# Shaping a minibinder around a tyrosine on a plasmid stabilization protein

A tyrosine near the C-terminus of the target, a bacterial plasmid stabilization protein, sits at the center of this binding site, between a cluster of arginines and a glycine-containing loop. A 69-residue minibinder reaches all three features. Every structure and binding effect described here is computed, and none has been measured.

Target sequence: MKVHFERRFLRDIHKIKDRLLRVQIEEIIDQVKQAESLNDINNLKKLQGYDTFYRIRWRDYRIGIQHINDEIIFVRVLHRRDVYYYFP

Starting binder: QESELEKLKRELEEEAKGYPPNLLKQILRIAEKKEKGAANFLRKAIELFKKKKPEDMDDDDLDNLVKSQ

Backbone model:
């Protein structure tokens, strides 16, 4: 799937100092790029009450995405407790 | 006159003070999309806020609430 990155996502990543976490985020991005549909994305959950927003769950973190026209926009990377404060 | 649904929304808004603001927003959006059972959903959401502290809320709590329907 074609992917895009919001500036908020890039700012969130720059705050993550742990090299292993950064590598794991890159692996998740690559999996999304290779996915043919949402069904191919592991640990994906729809954001309840919205039509195009989802999150990918990994560890205590969430990658917030928007799915429109079979393209993915990476919006945020947040701790699980921050999702309802800052996403979408 | 105020309907039961409107009374429940007002109660929910009061109980949600101090909680993550998008949590309340999402609960209300879910209730608006329901053809049936919106009142019961709102009652269960009010119970969730009475039972669980704001600092203990995470992104799974709403999914679990929806599944309990």
């Amino acid at each position: 799937m074609k992917v895009h990155f919001e500036r908020r996502f890039l700012r969130d990543i720059h705050k993550i100092k742990d090299r292993l976490l950064r590598v794991q985020i890159e692996e998740i991005i690559d999996q999304v790029k290779q996915a043919e549909s949402l069904n191919d994305i592991n640990n994906l959950k729809k954001l309840q009450g919205y039509d195009t927003f989802y999150r990918i769950r990994w560890r205590d973190y969430r990658i917030g995405i928007q799915h429109i026209n079979d393209e993915i926009i990476f919006v945020r990377v947040l701790h699980r407790r921050d999702v309802y404060y800052y996403f979408p | 006159q105020e309907s039961e649904l409107e009374k429940l929304k007002r109660e929910l808004e009061e109980e949600a003070k101090g909680y993550p603001p998008n949590l309340l927003k999402q609960i209300l959006r879910i209730a608006e999309k329901k053809e049936k059972g919106a009142a019961n959903f709102l009652r269960k959401a009010i119970e969730l806020f009475k039972k669980k502290k704001p600092e203990d809320m995470d992104d799974d709590d709403l999914d679990n609430l929806v599944k309990s329907q």

The binder surrounds that tyrosine, Tyr84, with Pro20, Asn22, Leu23 and Gln26 around the start of helix 2, and with Leu62 from helix 4. Farther along, helix 2 follows the target loop from Gln48 to Asp51. The binder's Asp58, Asp59, Asp60 and Asp63 face the target's Arg55, Arg57, Arg62 and Arg80.

## Helix 2 and the approach to Tyr84

The first variant, N22F/K25E/V66Q, leaves predicted affinity essentially unchanged. Phe22 keeps the backbone hydrogen bond to target Tyr84 and trades asparagine's bond to the Phe87 backbone for broader packing from Tyr84 to Pro88. Position 25 only grazes target Tyr50 with either charge, and in helix 4, Gln66 loses most of valine's contact with target Gln48. Gains and losses may cancel, and the starting design remains the current lead.

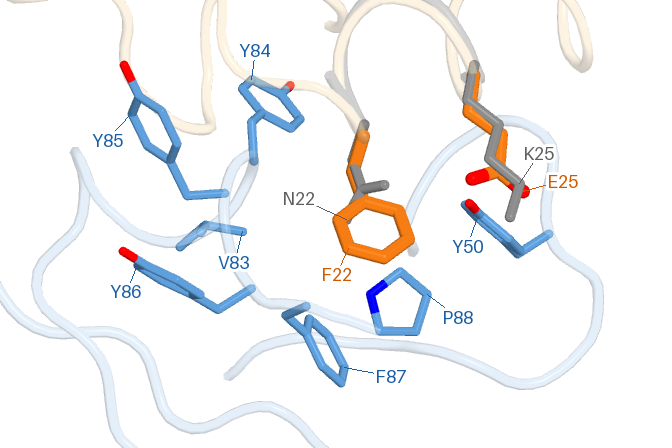
N22F and K25E, with old side chains in gray, new ones in orange, and target residues, including Tyr50, Tyr84 and Phe87, in blue. The close-ups each come from a single predicted structure, whose polar contacts are dashed; some don't hold up in repeat predictions, and the text doesn't count them.

With N22A/I30K, predicted affinity falls sharply. Alanine cannot make Asn22's side-chain hydrogen bond to the target's Phe87 backbone, and lysine puts a charge where Ile30 rests against target Gln48. Either could matter, but the binder cannot be placed reliably, so its new contacts are unknown.

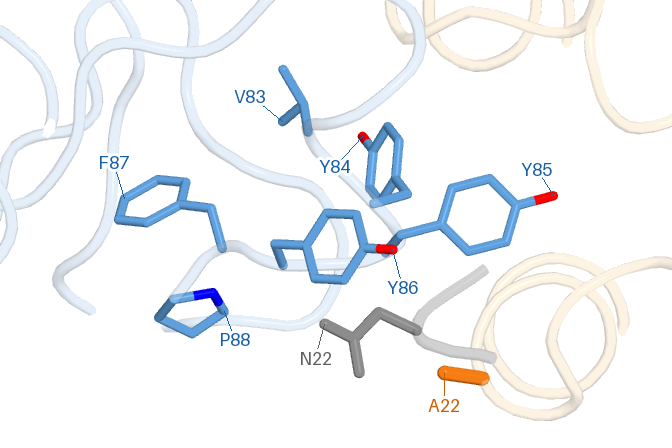
N22A beside the target stretch from Val83 to Pro88.

P20L/P21V/E55Q is predicted to bind far worse. In the current lead, Pro20 lies against target Tyr84 and Tyr85, Pro21 touches Tyr85, and the binder's loop residue Glu55 only brushes target Arg81. No dependable complex emerges. Because proline restricts the backbone, replacing both may loosen the entrance to helix 2 as well as alter its packing.

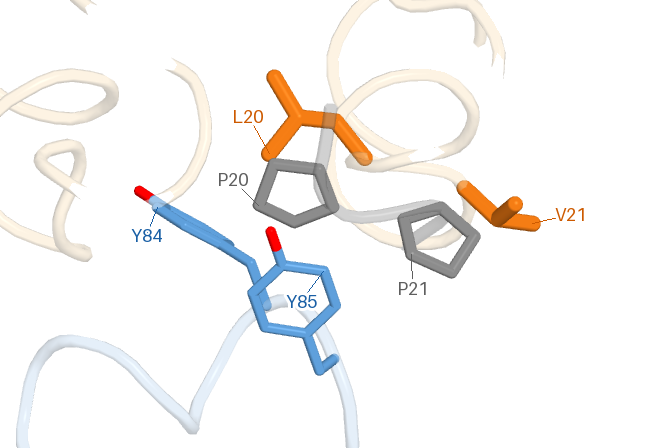
P20L and P21V next to target Tyr84 and Tyr85.

N22F/D59W is expected to reduce affinity greatly, and its placement is uncertain. The binder's loop residue Asp59 normally forms salt bridges with target Arg55 and Arg62, while its backbone hydrogen-bonds to Arg55, Arg80 and Tyr84. Since N22F is tolerated in the first variant, the likelier cause is a bulky, neutral tryptophan in this positively charged site.

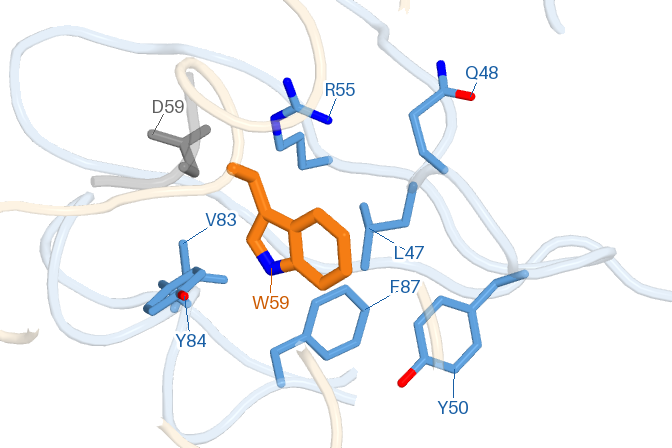
D59W with target residues including Arg55, Val83 and Tyr84.

## Along the Gly49 loop

Predicted affinity rises with Y19H/I30L/K33Q. In helix 2, Leu30 keeps isoleucine's contact with target Gln48 and also reaches Gly49. Gln33 gives up lysine's salt bridge to target Asp51 but preserves the hydrogen bond to the Gly49 backbone. His19, in the preceding loop, skims target Tyr85 where tyrosine has no lasting contact, and binder Asp60 gains a salt bridge to target Arg55. A closer fit along the loop may explain the gain, though no substitution is tested alone. All three are carried forward in the current lead.

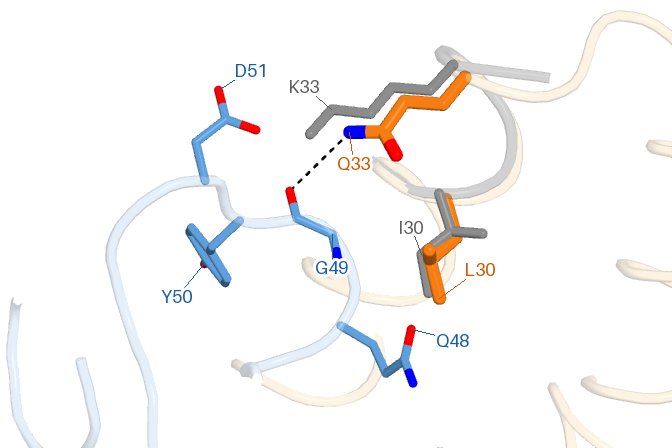
I30L and K33Q along target Gln48, Gly49, Tyr50 and Asp51.

## The arginine cluster and the flanks of Tyr84

N22H/D59N/D60S brings a large drop in predicted affinity. Asn59 resembles aspartate in shape but lacks its charge, and Ser60 removes the helix 4 carboxylate that pairs with target Arg55, Arg57 and Arg62. Lost charge complementarity is a plausible cause, but His22 also changes a residue beside target Tyr84, and there is no reliable structure to consult.

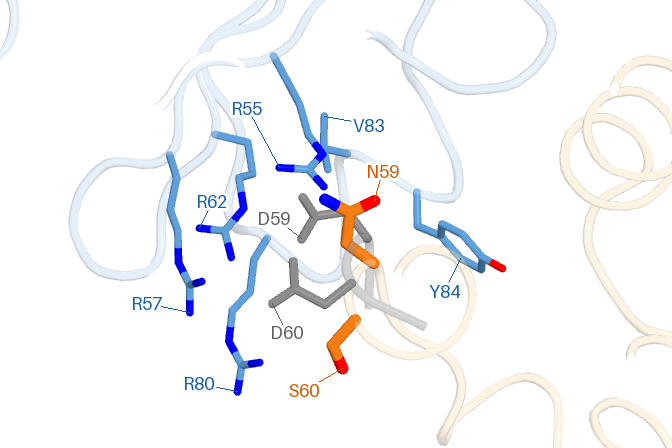
D59N and D60S among target Arg55, Arg57, Arg62 and Arg80.

The variant L23F/Q26F/D63E is predicted to bind much worse, with no well-defined position on the target. In the current lead, Leu23 and Gln26 flank target Tyr84, Gln26 hydrogen-bonds to the target's Gln48 backbone, and Asp63 engages target Gln48 and Arg55. Two phenyl rings may crowd the tyrosine, while the longer glutamate may misplace its charge.

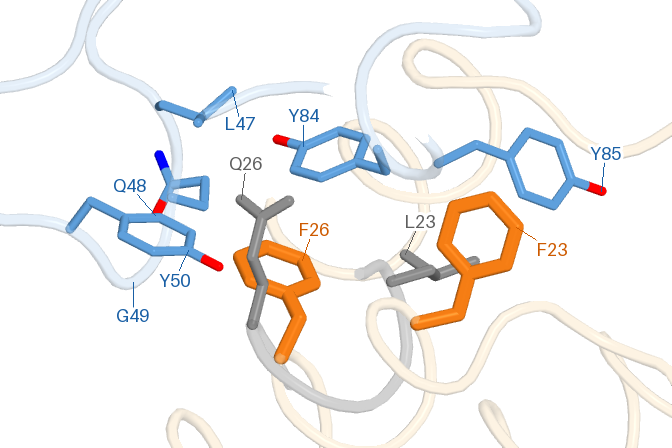
Q26F and L23F near target Gln48, Tyr50 and Tyr84.

For N22I/D59R, predicted affinity falls steeply. Isoleucine lacks the amide with which Asn22 bonds to the target backbone, and arginine reverses the charge facing target Arg55 and Arg62. Repulsion is a reasonable inference, although the modelled complex is too uncertain to show it.

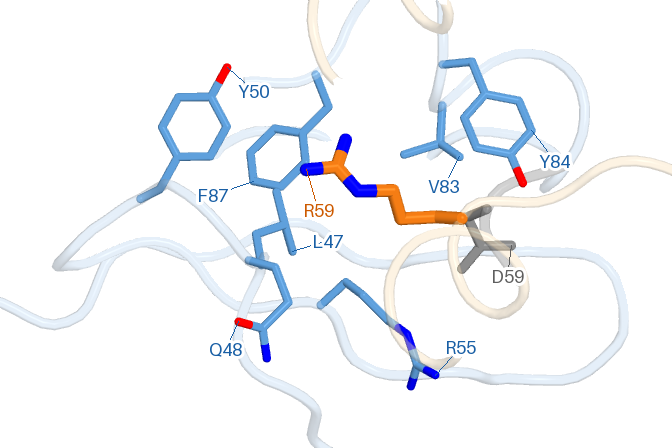
D59R with target residues including Gln48, Arg55 and Tyr84.

Combining substitutions as D59W/L62Q is expected to reduce affinity severely. Tryptophan again removes the Asp59 carboxylate, while polar glutamine replaces a leucine lying against target Gln48 and Tyr84. The binder finds no settled position, perhaps because charge pairing and nonpolar packing are disturbed together.

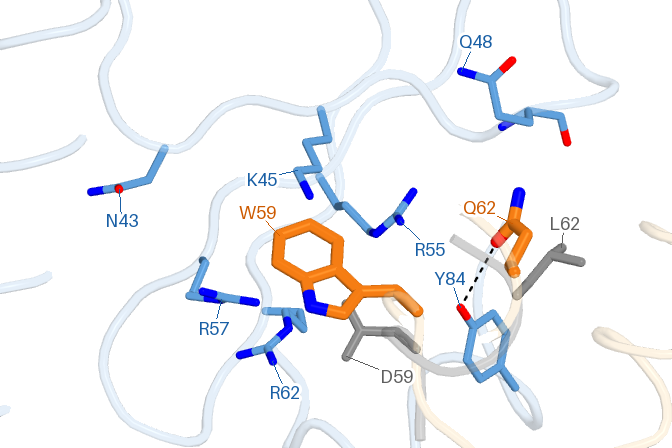
D59W and L62Q near target Gln48, Arg55, Arg62 and Tyr84.

K7E/L30I/D63E lowers predicted affinity by a wide margin. Position 7, in helix 1, stays out of contact, and returning to Ile30 gives up the contact with target Gly49. Glu63 forms salt bridges with target Lys45 and Arg57 as well as Arg55, but loses aspartate's hydrogen bond to Gln48. Nearby, binder Asp59 loses its backbone bond to target Arg55, Asp60 loses its salt bridge to the same arginine, and Leu62 leaves target Gln48. The added salt bridges seem to come at the expense of the surrounding network.

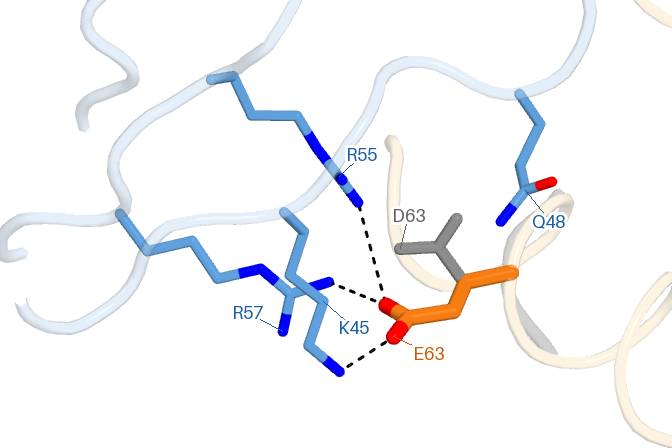
D63E among target Lys45, Gln48, Arg55 and Arg57.

## The loop facing Arg80 and Arg81

M57W/D58Y is expected to enhance affinity. Met57 only skims target Arg81, whereas Trp57 rests against target Tyr84. Tyr58 gives up aspartate's salt bridge to target Arg80 but still lies against Arg80 and Arg81, whose flat, charged groups are chemically suited to an aromatic ring. Elsewhere, binder Asn22 gains a hydrogen bond to the target's Tyr85 backbone, the Leu62 backbone gains one to target Tyr84, and Asp60 loses its salt bridge to target Arg62. Added aromatic packing may outweigh the lost charge pairs. Both substitutions join the current lead, with their separate contributions unknown.

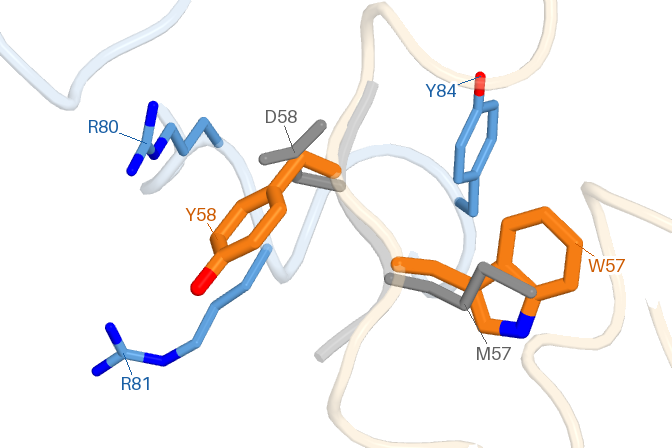
D58Y and M57W beside target Arg80, Arg81 and Tyr84.

## The contact face of helix 2

Predicted affinity drops heavily with L23R/Q33H, and the binding arrangement is unresolved. Arginine replaces a nonpolar neighbor of target Tyr84 and adds positive charge near target Arg81. Histidine may also fail to reproduce Gln33's hydrogen bond to the target's Gly49 backbone.

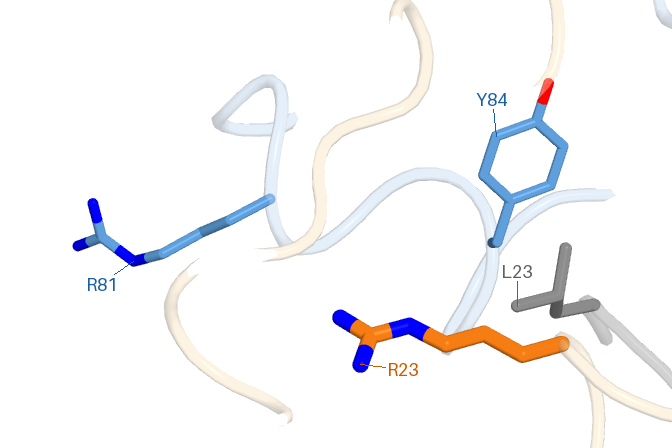
L23R near target Arg81 and Tyr84.

N22W/R29I/Y58W is predicted to bind far worse than the current lead. It removes the side chains through which Asn22 and Arg29 bond to the target backbone, at Tyr85 and Phe87 for the former and Gly49 for the latter. It also enlarges the ring against target Arg80 and Arg81. Without a trustworthy complex, lost bonds cannot be distinguished from crowding.

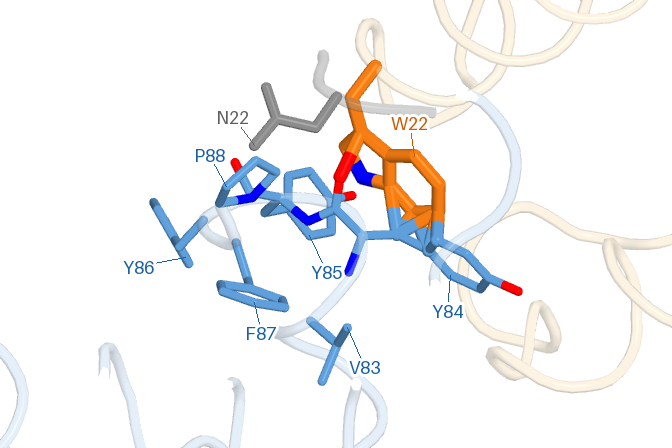
N22W alongside target residues Val83 through Pro88.

With L23F/D63E, predicted affinity falls a long way, and no clear binding geometry emerges. The substitutions alter Leu23's fit against target Tyr84 and lengthen the acid serving target Gln48 and Arg55. Binder Gln26 is intact this time, so this pair can produce a large predicted loss without Q26F.

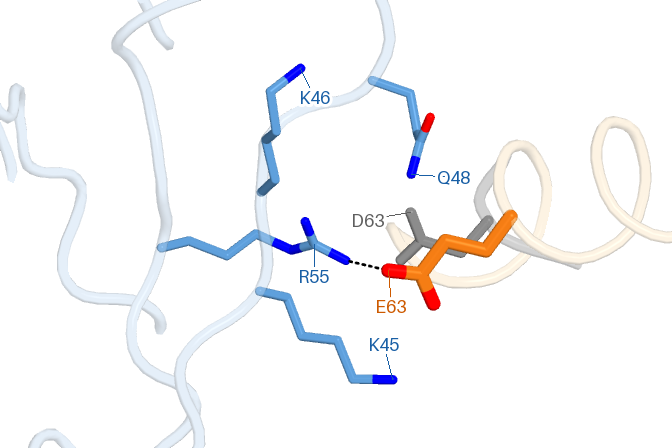
D63E with target Lys45, Lys46, Gln48 and Arg55.

## Behind the contact surface

F49H/N64E is predicted to bind better. Neither binder position, 49 in helix 3 or 64 in helix 4, makes a lasting contact with the target before or after, so the contacts do not explain the result. Extra negative charge might suit this basic site, or the helices might settle differently, but both ideas are conjecture. The current lead takes on both substitutions.

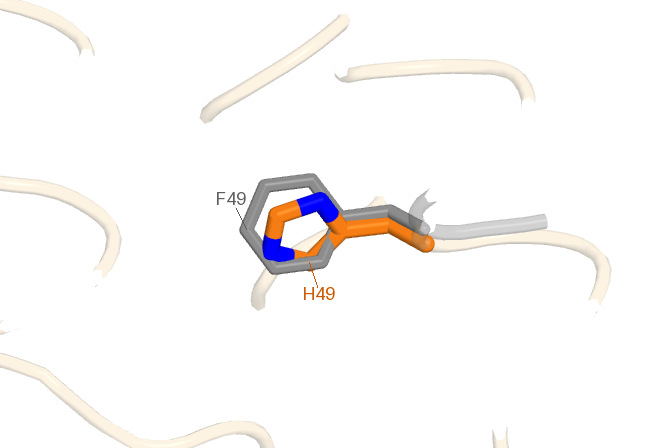
F49H in the binder, with no target residue near enough to be drawn.

## Around Arg55 and Gln48

L23F/D59P is expected to reduce affinity sharply. Phe23 still touches target Tyr84, and Pro59 retains backbone hydrogen bonds to target Arg55 and Tyr84. However, proline has neither a charge nor a backbone NH, and the salt bridges to target Arg55 and Arg62 disappear along with the backbone bond to Arg80. Binder Gln26 also loses its bond to target Gln48, Tyr58 its contact with target Arg81, and Leu62 its packing against target Tyr84, suggesting that the disturbance spreads.

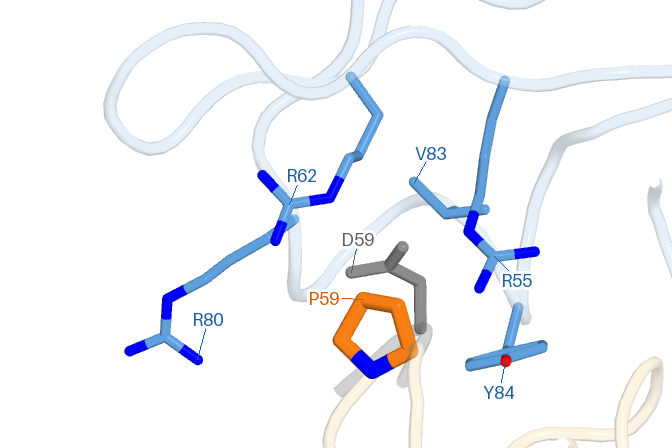
D59P among target Arg55, Arg62, Arg80, Val83 and Tyr84.

A large fall in predicted affinity follows D60G/L62F. Gly60 loses the salt bridges to target Arg55 and Arg57 and may make helix 4 less stable. Phe62 still contacts target Gln48 and Tyr84 but lacks leucine's backbone bond to that tyrosine. Binder Gln26 and Trp57 also lose contact with it, which hints that the larger ring displaces its neighbors.

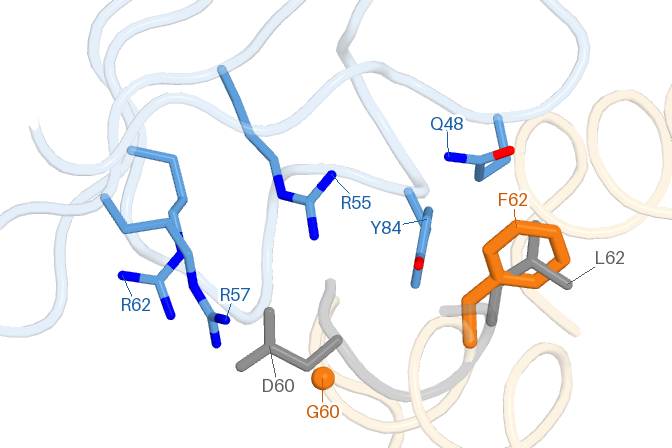
L62F and D60G near target Gln48, Arg55, Arg57, Arg62 and Tyr84.

The pair N22S/D63H is predicted to bind much worse. Serine may be too short to reach the target's Phe87 backbone as Asn22 does, and histidine cannot supply Asp63's negative charge to target Arg55. Both explanations rest on the old contacts, since the variant cannot be positioned with confidence.

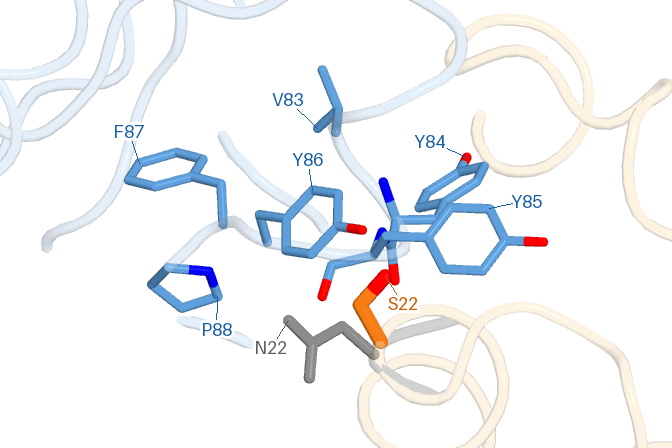
N22S near target Val83 through Pro88, with the variant laid onto the current lead's pose.

D59V/D63E is expected to reduce affinity greatly and yields no convincing complex. Valine offers a nonpolar branch where Asp59 pairs with target Arg55 and Arg62, and glutamate lengthens the side chain that links target Gln48 and Arg55. Both may disrupt the network around Arg55.

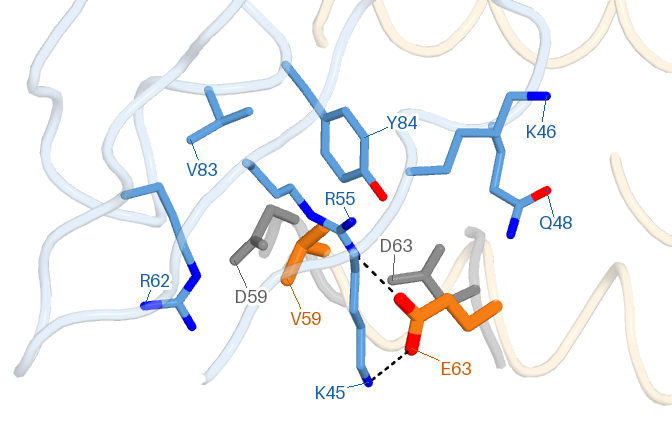
D59V and D63E with target residues including Gln48, Arg55, Arg62 and Tyr84.

## The interface as a whole

The best design combines Y19H/I30L/K33Q, M57W/D58Y and F49H/N64E. It is predicted to bind far better than the starting binder, and its interface is modelled with confidence.

Final binder: QESELEKLKRELEEEAKGHPPNLLKQILRLAEQKEKGAANFLRKAIELHKKKKPEDWYDDDLDELVKSQ

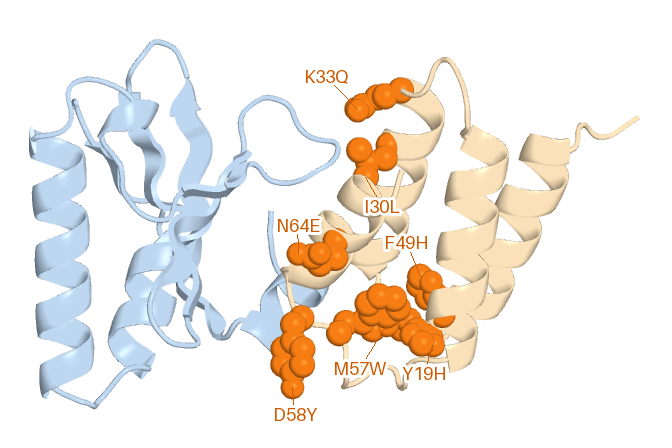
The whole final complex, with the target in pale blue, the binder in pale orange, and side chains that differ from the start as orange spheres.

Around target Tyr84 and Tyr85, the predictions favor a close-fitting enclosure made from binder Pro20, Pro21, Leu23, Gln26, Trp57 and Leu62. Asn22 adds hydrogen bonds to the target backbone, although phenylalanine is tolerated there in one variant. Along the target's Gly49 loop, they favor leucine at binder position 30 between hydrogen-bond donors at 29 and 33.

Against the target's arginines, the predictions favor short acidic side chains at binder positions 59, 60 and 63, while position 58 can trade its charge for a tyrosine ring alongside Trp57. They argue against replacing Asp59, neutralizing Asp60, lengthening Asp63, removing the proline pair, or putting larger or polar residues in place of Leu23 and Leu62. Because substitutions always come in groups here, these preferences are inferences, best supported at Asp59 and Asp63, where every replacement tried accompanies a large loss of predicted affinity.